# A helical minibinder against a RelE/ParE family toxin

The target was a type II toxin-antitoxin system RelE/ParE family toxin from Balneolaceae, with this sequence: MAEKLPVIWSRESSAKVEEIKAYLLEEWSKKEVESFLKELKSFEDRIELFPKLYPASQKRSNMRKAVITKQQSVIYQVLESTIQIVTILDNRQDN

The starting design was an 84-residue minibinder: MSKKETELYLSIGLAAIRAAREAFEEGFPDEVFEDVEEDFVRALVLGFGLSRERARFLYRKGREEDKEAVLKELERIAEKKLAE

Structure prediction before any mutation:
């Protein structure tokens, strides 16, 4: 009985995906790009059925953080009829 | 249930336990876990036919007691489901 909610990628989150893909391709390989995209797809599949699977952030109570790789986390929020992907955090940029 | 669906529900269970354990160790307050526990329970009931009570037990054990044992149990449940 789980119903899917649409997952909507903001302009910022979409730009972050392209930025991370470009970085991975340039500094690593196509294999790393494919792995990252696979992890993102797996994440989408999970939250569209179970949007509240990841705990809400203590710092921003209306935001949820999902670690999808060692280097990237997705920040998203659950709205009445959609799931909004707000941004992606990349640990390499926070050094 | 197809192989792909079983793998999806397994990934849901594993992701939920790992996220819950991390948040628990970071000291997240109890009310944060109410939504997560319910989604986890619903996923295991729908995906694997577990009772709500068993699913809740696995969630809490993985969160607070023995994460690895629960991850392994979820894998065994999924393997049994695929064998059906």
């Amino acid at each position: 009985m789980a119903e899917k909610l649409p997952v909507i990628w903001s302009r910022e989150s979409s730009a972050k995906v392209e930025e991370i893909k470009a970085y991975l391709l340039e500094e690593w390989s196509k294999k790393e790009v494919e792995s990252f995209l696979k992890e993102l797809k797996s994440f989408e599949d999970r939250i569209e059925l179970f949007p509240k699977l990841y705990p809400a952030s203590q710092k921003r109570s209306n935001m949820r953080k999902a670690v999808i790789t060692k280097q990237q986390s997705v920040i998203y929020q659950v709205l009445e009829s959609t799931i909004q992907i707000v941004t992606i955090l990349d640990n390499r940029q926070d050094n | 249930m197809s192989k792909k669906e079983t793998e999806l529900y397994l990934s849901i269970g594993l992701a939920a336990i790992r996220a819950a354990r991390e948040a628990f160790e970071e000291g997240f307050p109890d009310e944060v876990f109410e939504d997560v526990e319910e989604d986890f329970v619903r996923a295991l009931v729908l995906g694997f036919g577990l009772s709500r009570e068993r699913a809740r037990f696995l969630y809490r054990k993985g969160r607070e007691e023995d994460k690895e044992a629960v991850l392994k149990e979820l894998e065994r449940i999924a393997e049994k489901k695929l064998a059906e």

The site centered on a target loop running from F50 to Q58. Around it lay D45, R46 and L49 in a helix, R64, K65 and V67 in a strand, and M1 and A2 at the target's N-terminus. The binder faced this surface with its first two helices and the loop between them.

All structures and effects on binding described here came from computational prediction, not from laboratory experiments. Each variant was compared with its parent, the best design up to that point, and all mutations were in the binder.

## Helix 2 along the target loop

The first mutation, V32L, lengthened a side chain that rested on the target's P55. Its predicted effect on binding, judged against the parent, was neutral. L32 lay against the target's A56 and Q58 and formed a backbone-to-backbone hydrogen bond with A56, while the binder's F33 picked up P55. Other contacts with the target's K52, L53 and P55 lapsed, so gains and losses may have canceled. The parent was kept.

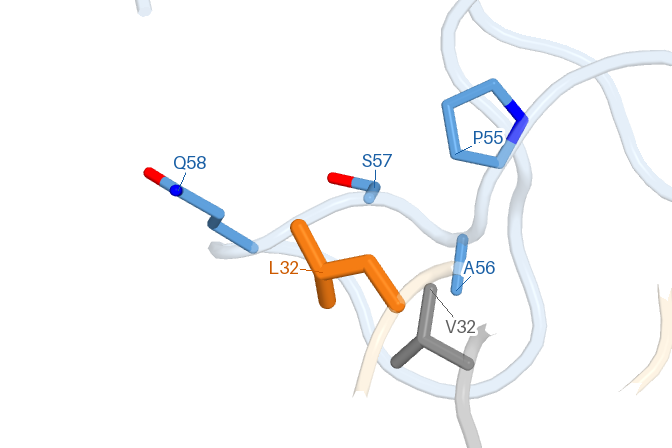
V32L near the target's P55, A56 and Q58, with the old binder laid onto the new pose, the old side chain in gray, the new one in orange and target residues in blue. Only one of the repeated predictions is pictured each time, with dashes for its possible hydrogen bonds; some don't hold up in repeat predictions, and the text doesn't count them.

D35M replaced an aspartate that touched the target's K52 and formed a salt bridge with its R64. After this mutation, the binder was predicted to hold the target far more loosely than the parent did. The pose shifted, and M35 settled against the target's F50 and L53. Although the binder's E34 took over the bridge to R64, contacts with L53 and P55 were lost elsewhere. An uncharged side chain probably suited this positively charged patch poorly.

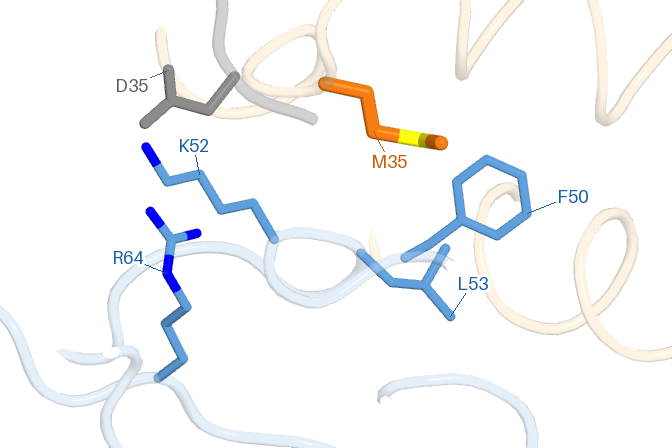
D35M with the target's F50, K52, L53 and R64.

A43D put a carboxylate where an alanine had met the target's F50. Introducing it gave much looser predicted binding, and the complex could not be modelled reliably. A likely reason was the cost of stripping water from a charged group pressed against an aromatic ring.

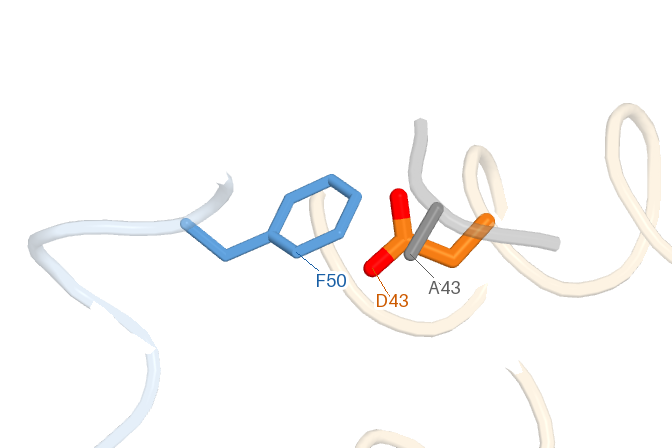
A43D beside the target's F50.

## The inner face of helix 1

I12Y/A16L enlarged two neighbors on this face. I12 had touched the target's R46, F50 and L53, and A16 had touched L53. The computed consequence was greatly weakened binding, with no dependable arrangement of the two proteins. The added bulk may have crowded the surface around L53, though the variant did not separate the two mutations.

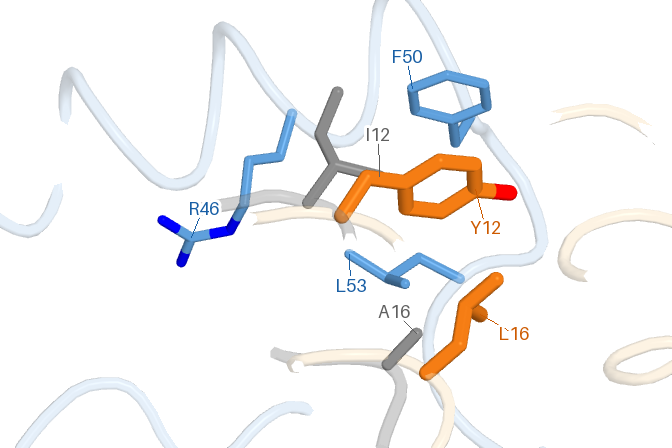
I12Y/A16L with the target's R46, F50 and L53.

A19W/A23D changed the alanines that met the target's Y54 and P55, respectively. This pair was predicted to disfavor binding strongly, and the binder's placement became uncertain. Alanines let a helix approach closely, so either a large indole ring or a charge against proline could have interfered.

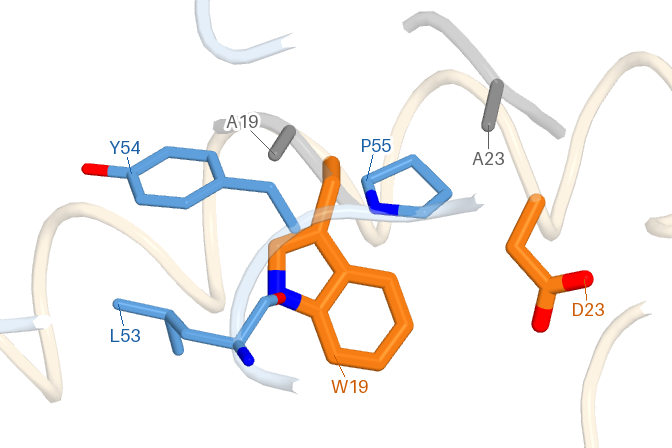
A19W/A23D with the target's L53, Y54 and P55.

## The middle of helix 2

D39E added a methylene group to a residue that lay against the target's F50, K52 and L53 and hydrogen-bonded to the backbone of K52. For this variant, binding was expected to be stronger than the parent's. E39 kept all these contacts. In addition, the binder's R42 formed a hydrogen bond to the backbone of the target's L49, and the binder's L46 reached F50. The longer side chain may have preserved its hydrogen bond while letting the helix sit more favorably. D39E was carried forward in the new parent.

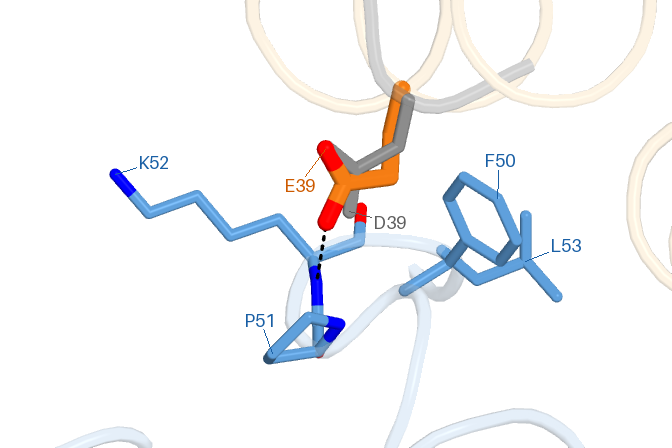
D39E with the target's F50, P51, K52 and L53.

V36E replaced a valine that touched the target's L53, Y54 and P55. The modelled effect on binding was neutral. E36 retained those contacts and formed a salt bridge with the target's R64. The binder's D35 also bridged to K52, while its V32 left P55. The cost of partly burying a charge may have offset the new ion pairs, and the mutation was not retained.

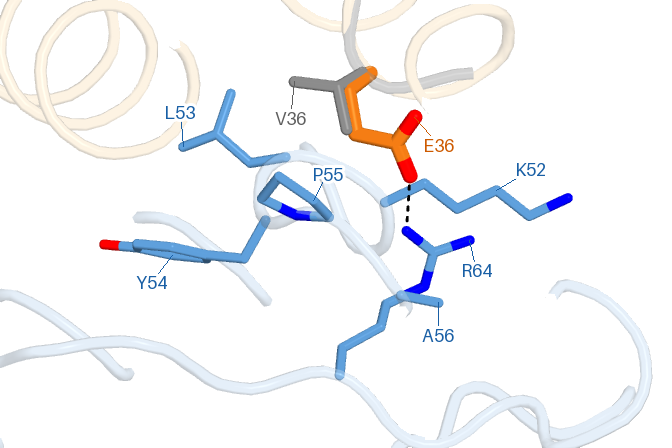
V36E with the target's K52, L53, Y54, P55 and R64.

## Around the target's helix and F50

I12Y/E22G changed the isoleucine that met the target's R46, F50 and L53, together with a glutamate that only grazed V67. The resulting binder was predicted to grip the target much more loosely than the parent did. Y12 still touched F50 and L53 but lost R46, and G22 made no lasting contact. The binder's L8 moved from D45 to L49, and its A16 and V36 lost L53. Both variants containing I12Y had fared badly, suggesting that tyrosine fitted poorly, but here glycine could also have destabilized the helix.

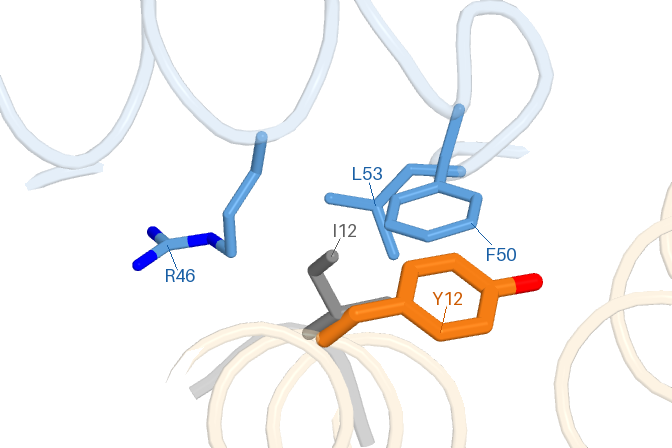
I12Y with the target's R46, F50 and L53.

L8A shortened the leucine that lay against the target's D45. With it introduced, predicted binding was far looser. A8 had no persistent contact with the target, and the binder's L46 lost the target's A2. The leucine's reach apparently helped to seat this end of helix 1.

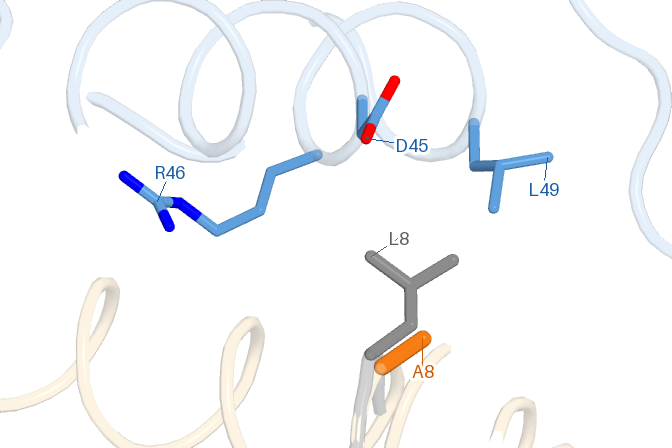
L8A with the target's D45, R46 and L49.

Y9S/P29E removed an aromatic ring from against the target's F50 and replaced a loop proline that brushed Q58. The predicted consequence was severely weakened binding, and no trustworthy model of the complex emerged. Loss of ring-to-ring packing was one plausible cause, and loss of the proline's restraint on the binder's loop was another.

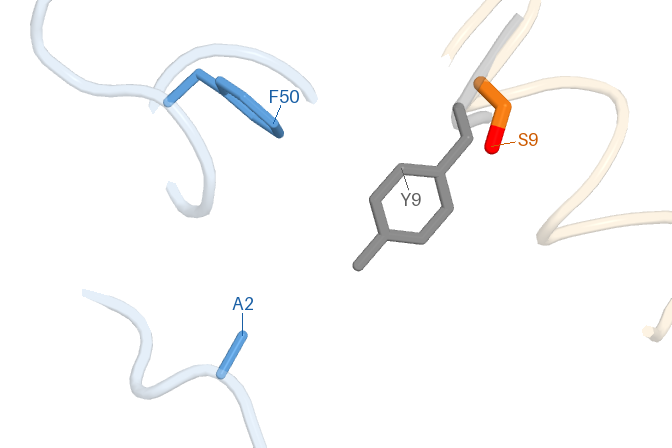
Y9S with the target's A2 and F50.

Y9L/R42E changed two residues that touched the target's F50, of which R42 also hydrogen-bonded to the backbone of L49. Together, the mutations strongly disfavored binding in the model. Neither new residue stayed in contact with the target, and the binder's L46 lost both A2 and F50. Glutamate cannot donate a hydrogen bond to a backbone carbonyl as arginine can, and leucine may have been a poor substitute for the ring. Their separate contributions remained unknown.

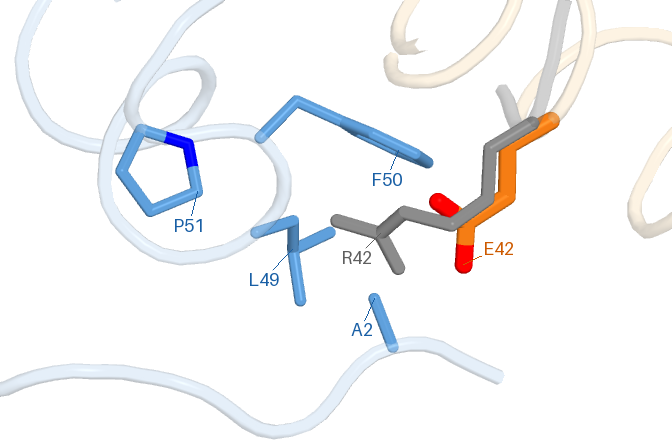
R42E with the target's A2, L49, F50 and P51.

Y9M/P29L placed aliphatic side chains at the tyrosine's contact with the target's F50 and the proline's faint contact with Q58. Binding was expected to be far weaker than the parent's, and the binder had no well-defined position. Hydrophobic character alone might not have replaced the tyrosine, but the loop had again lost its proline as well.

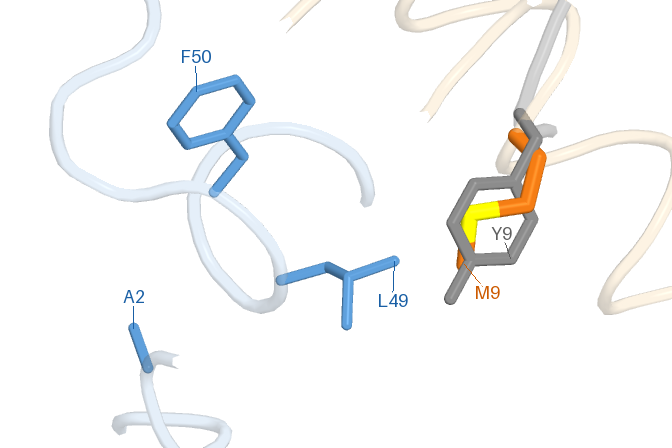
Y9M with the target's A2, L49 and F50.

L8V substituted a shorter, branched side chain for the leucine against the target's D45. Its predicted effect on binding was a reduction. V8 only skimmed the target's D45 and L49, and a new contact between the binder's E5 and the target's M1 did not make up the difference. The loss was smaller than with alanine, consistent with a need for side-chain reach at position 8.

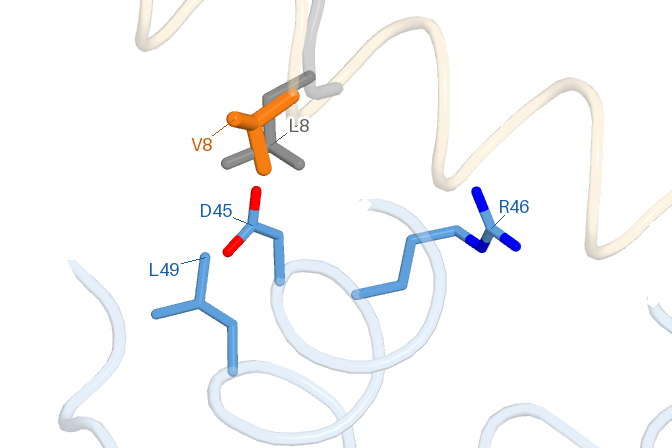
L8V with the target's D45, R46 and L49.

Y9K/L46I altered the tyrosine that met the target's F50 and the leucine that met A2 and F50. After these mutations, the binder was predicted to hold on far more loosely, and its placement could not be established. A charge beside F50 or altered branching at position 46 could have disrupted the nonpolar cluster. Every variant lacking Y9 had done poorly, although each carried a second mutation.

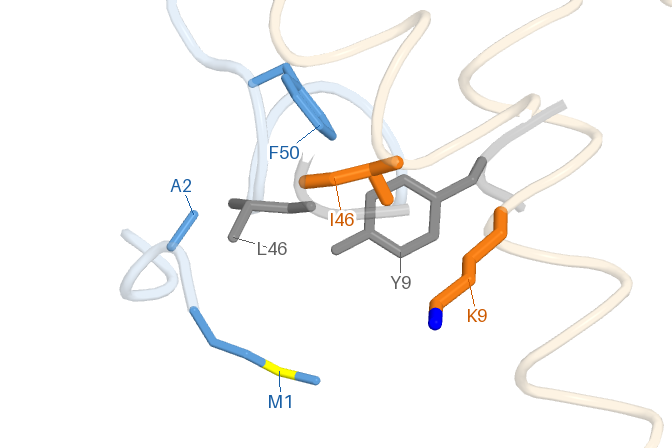
Y9K/L46I with the target's M1, A2 and F50.

A16S added a hydroxyl group to the alanine against the target's L53. Predicted binding held steady, and S16 kept the same contact. Serine was probably small enough to fit the available space, but it offered no evident advantage, so the parent stood.

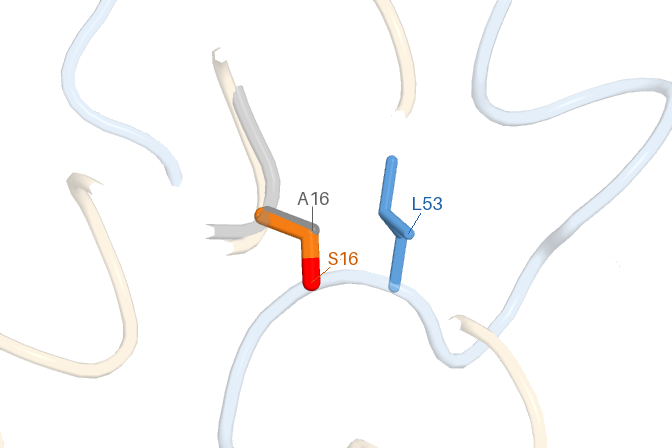
A16S beside the target's L53.

## Helix 2 beside the target's K52 and R64

D35E/V36A lengthened the aspartate that touched the target's K52 and bridged to R64, and trimmed the valine that touched L53, Y54 and P55. The computed consequence was strengthened binding. E35 formed salt bridges with both K52 and R64, while A36 touched only P55. The binder's V32 moved from P55 to Q58, and its F33 gained P55. The longer acid may have reached both positive charges more easily, with alanine making room, but neither mutation was tested alone. Both were carried forward.

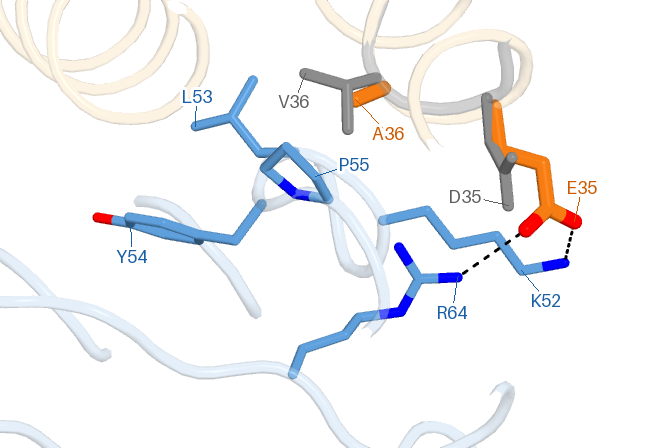
D35E/V36A with the target's K52, L53, Y54, P55 and R64.

## What the target favored

The best design overall was D35E/V36A/D39E, which had a confidently modelled interface and was predicted to bind better than the starting design: MSKKETELYLSIGLAAIRAAREAFEEGFPDEVFEEAEEEFVRALVLGFGLSRERARFLYRKGREEDKEAVLKELERIAEKKLAE

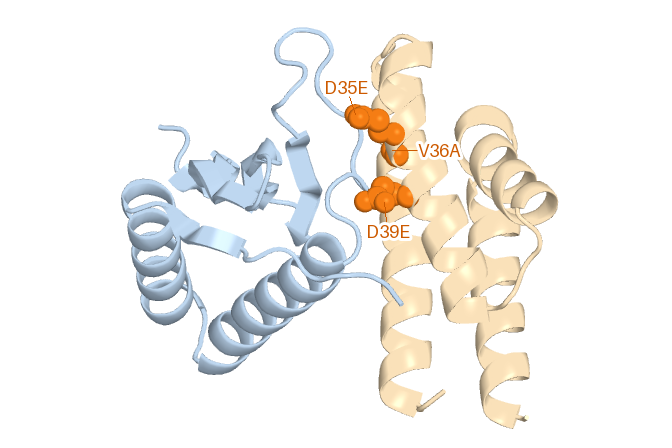
The final complex, with the target in pale blue, the binder in pale orange and the side chains that differ from the start as orange spheres.

The predictions favored a close nonpolar fit around the target's F50 and L53, supplied by the binder's Y9, I12, A43 and L46, with leucine at position 8 reaching the target's helix. Alanine or serine suited binder position 16, and the best design had alanines at 19, 23 and 36 against the target's Y54 and P55. Around this core, the predictions favored glutamate at binder position 39 for the K52 backbone, and glutamate at 35, in company with A36, for the charges of K52 and R64. The binder's R42 supplied a hydrogen bond to the L49 backbone.

The clearest things to avoid were a shorter side chain at binder position 8, aspartate at 43 and methionine in place of the acid at 35. Paired mutations also argued, less directly, against adding bulk or charge to the inner face of helix 1 or replacing Y9, P29 or R42. Positions 32 and 36 tolerated change, but new contacts there did not by themselves improve predicted binding.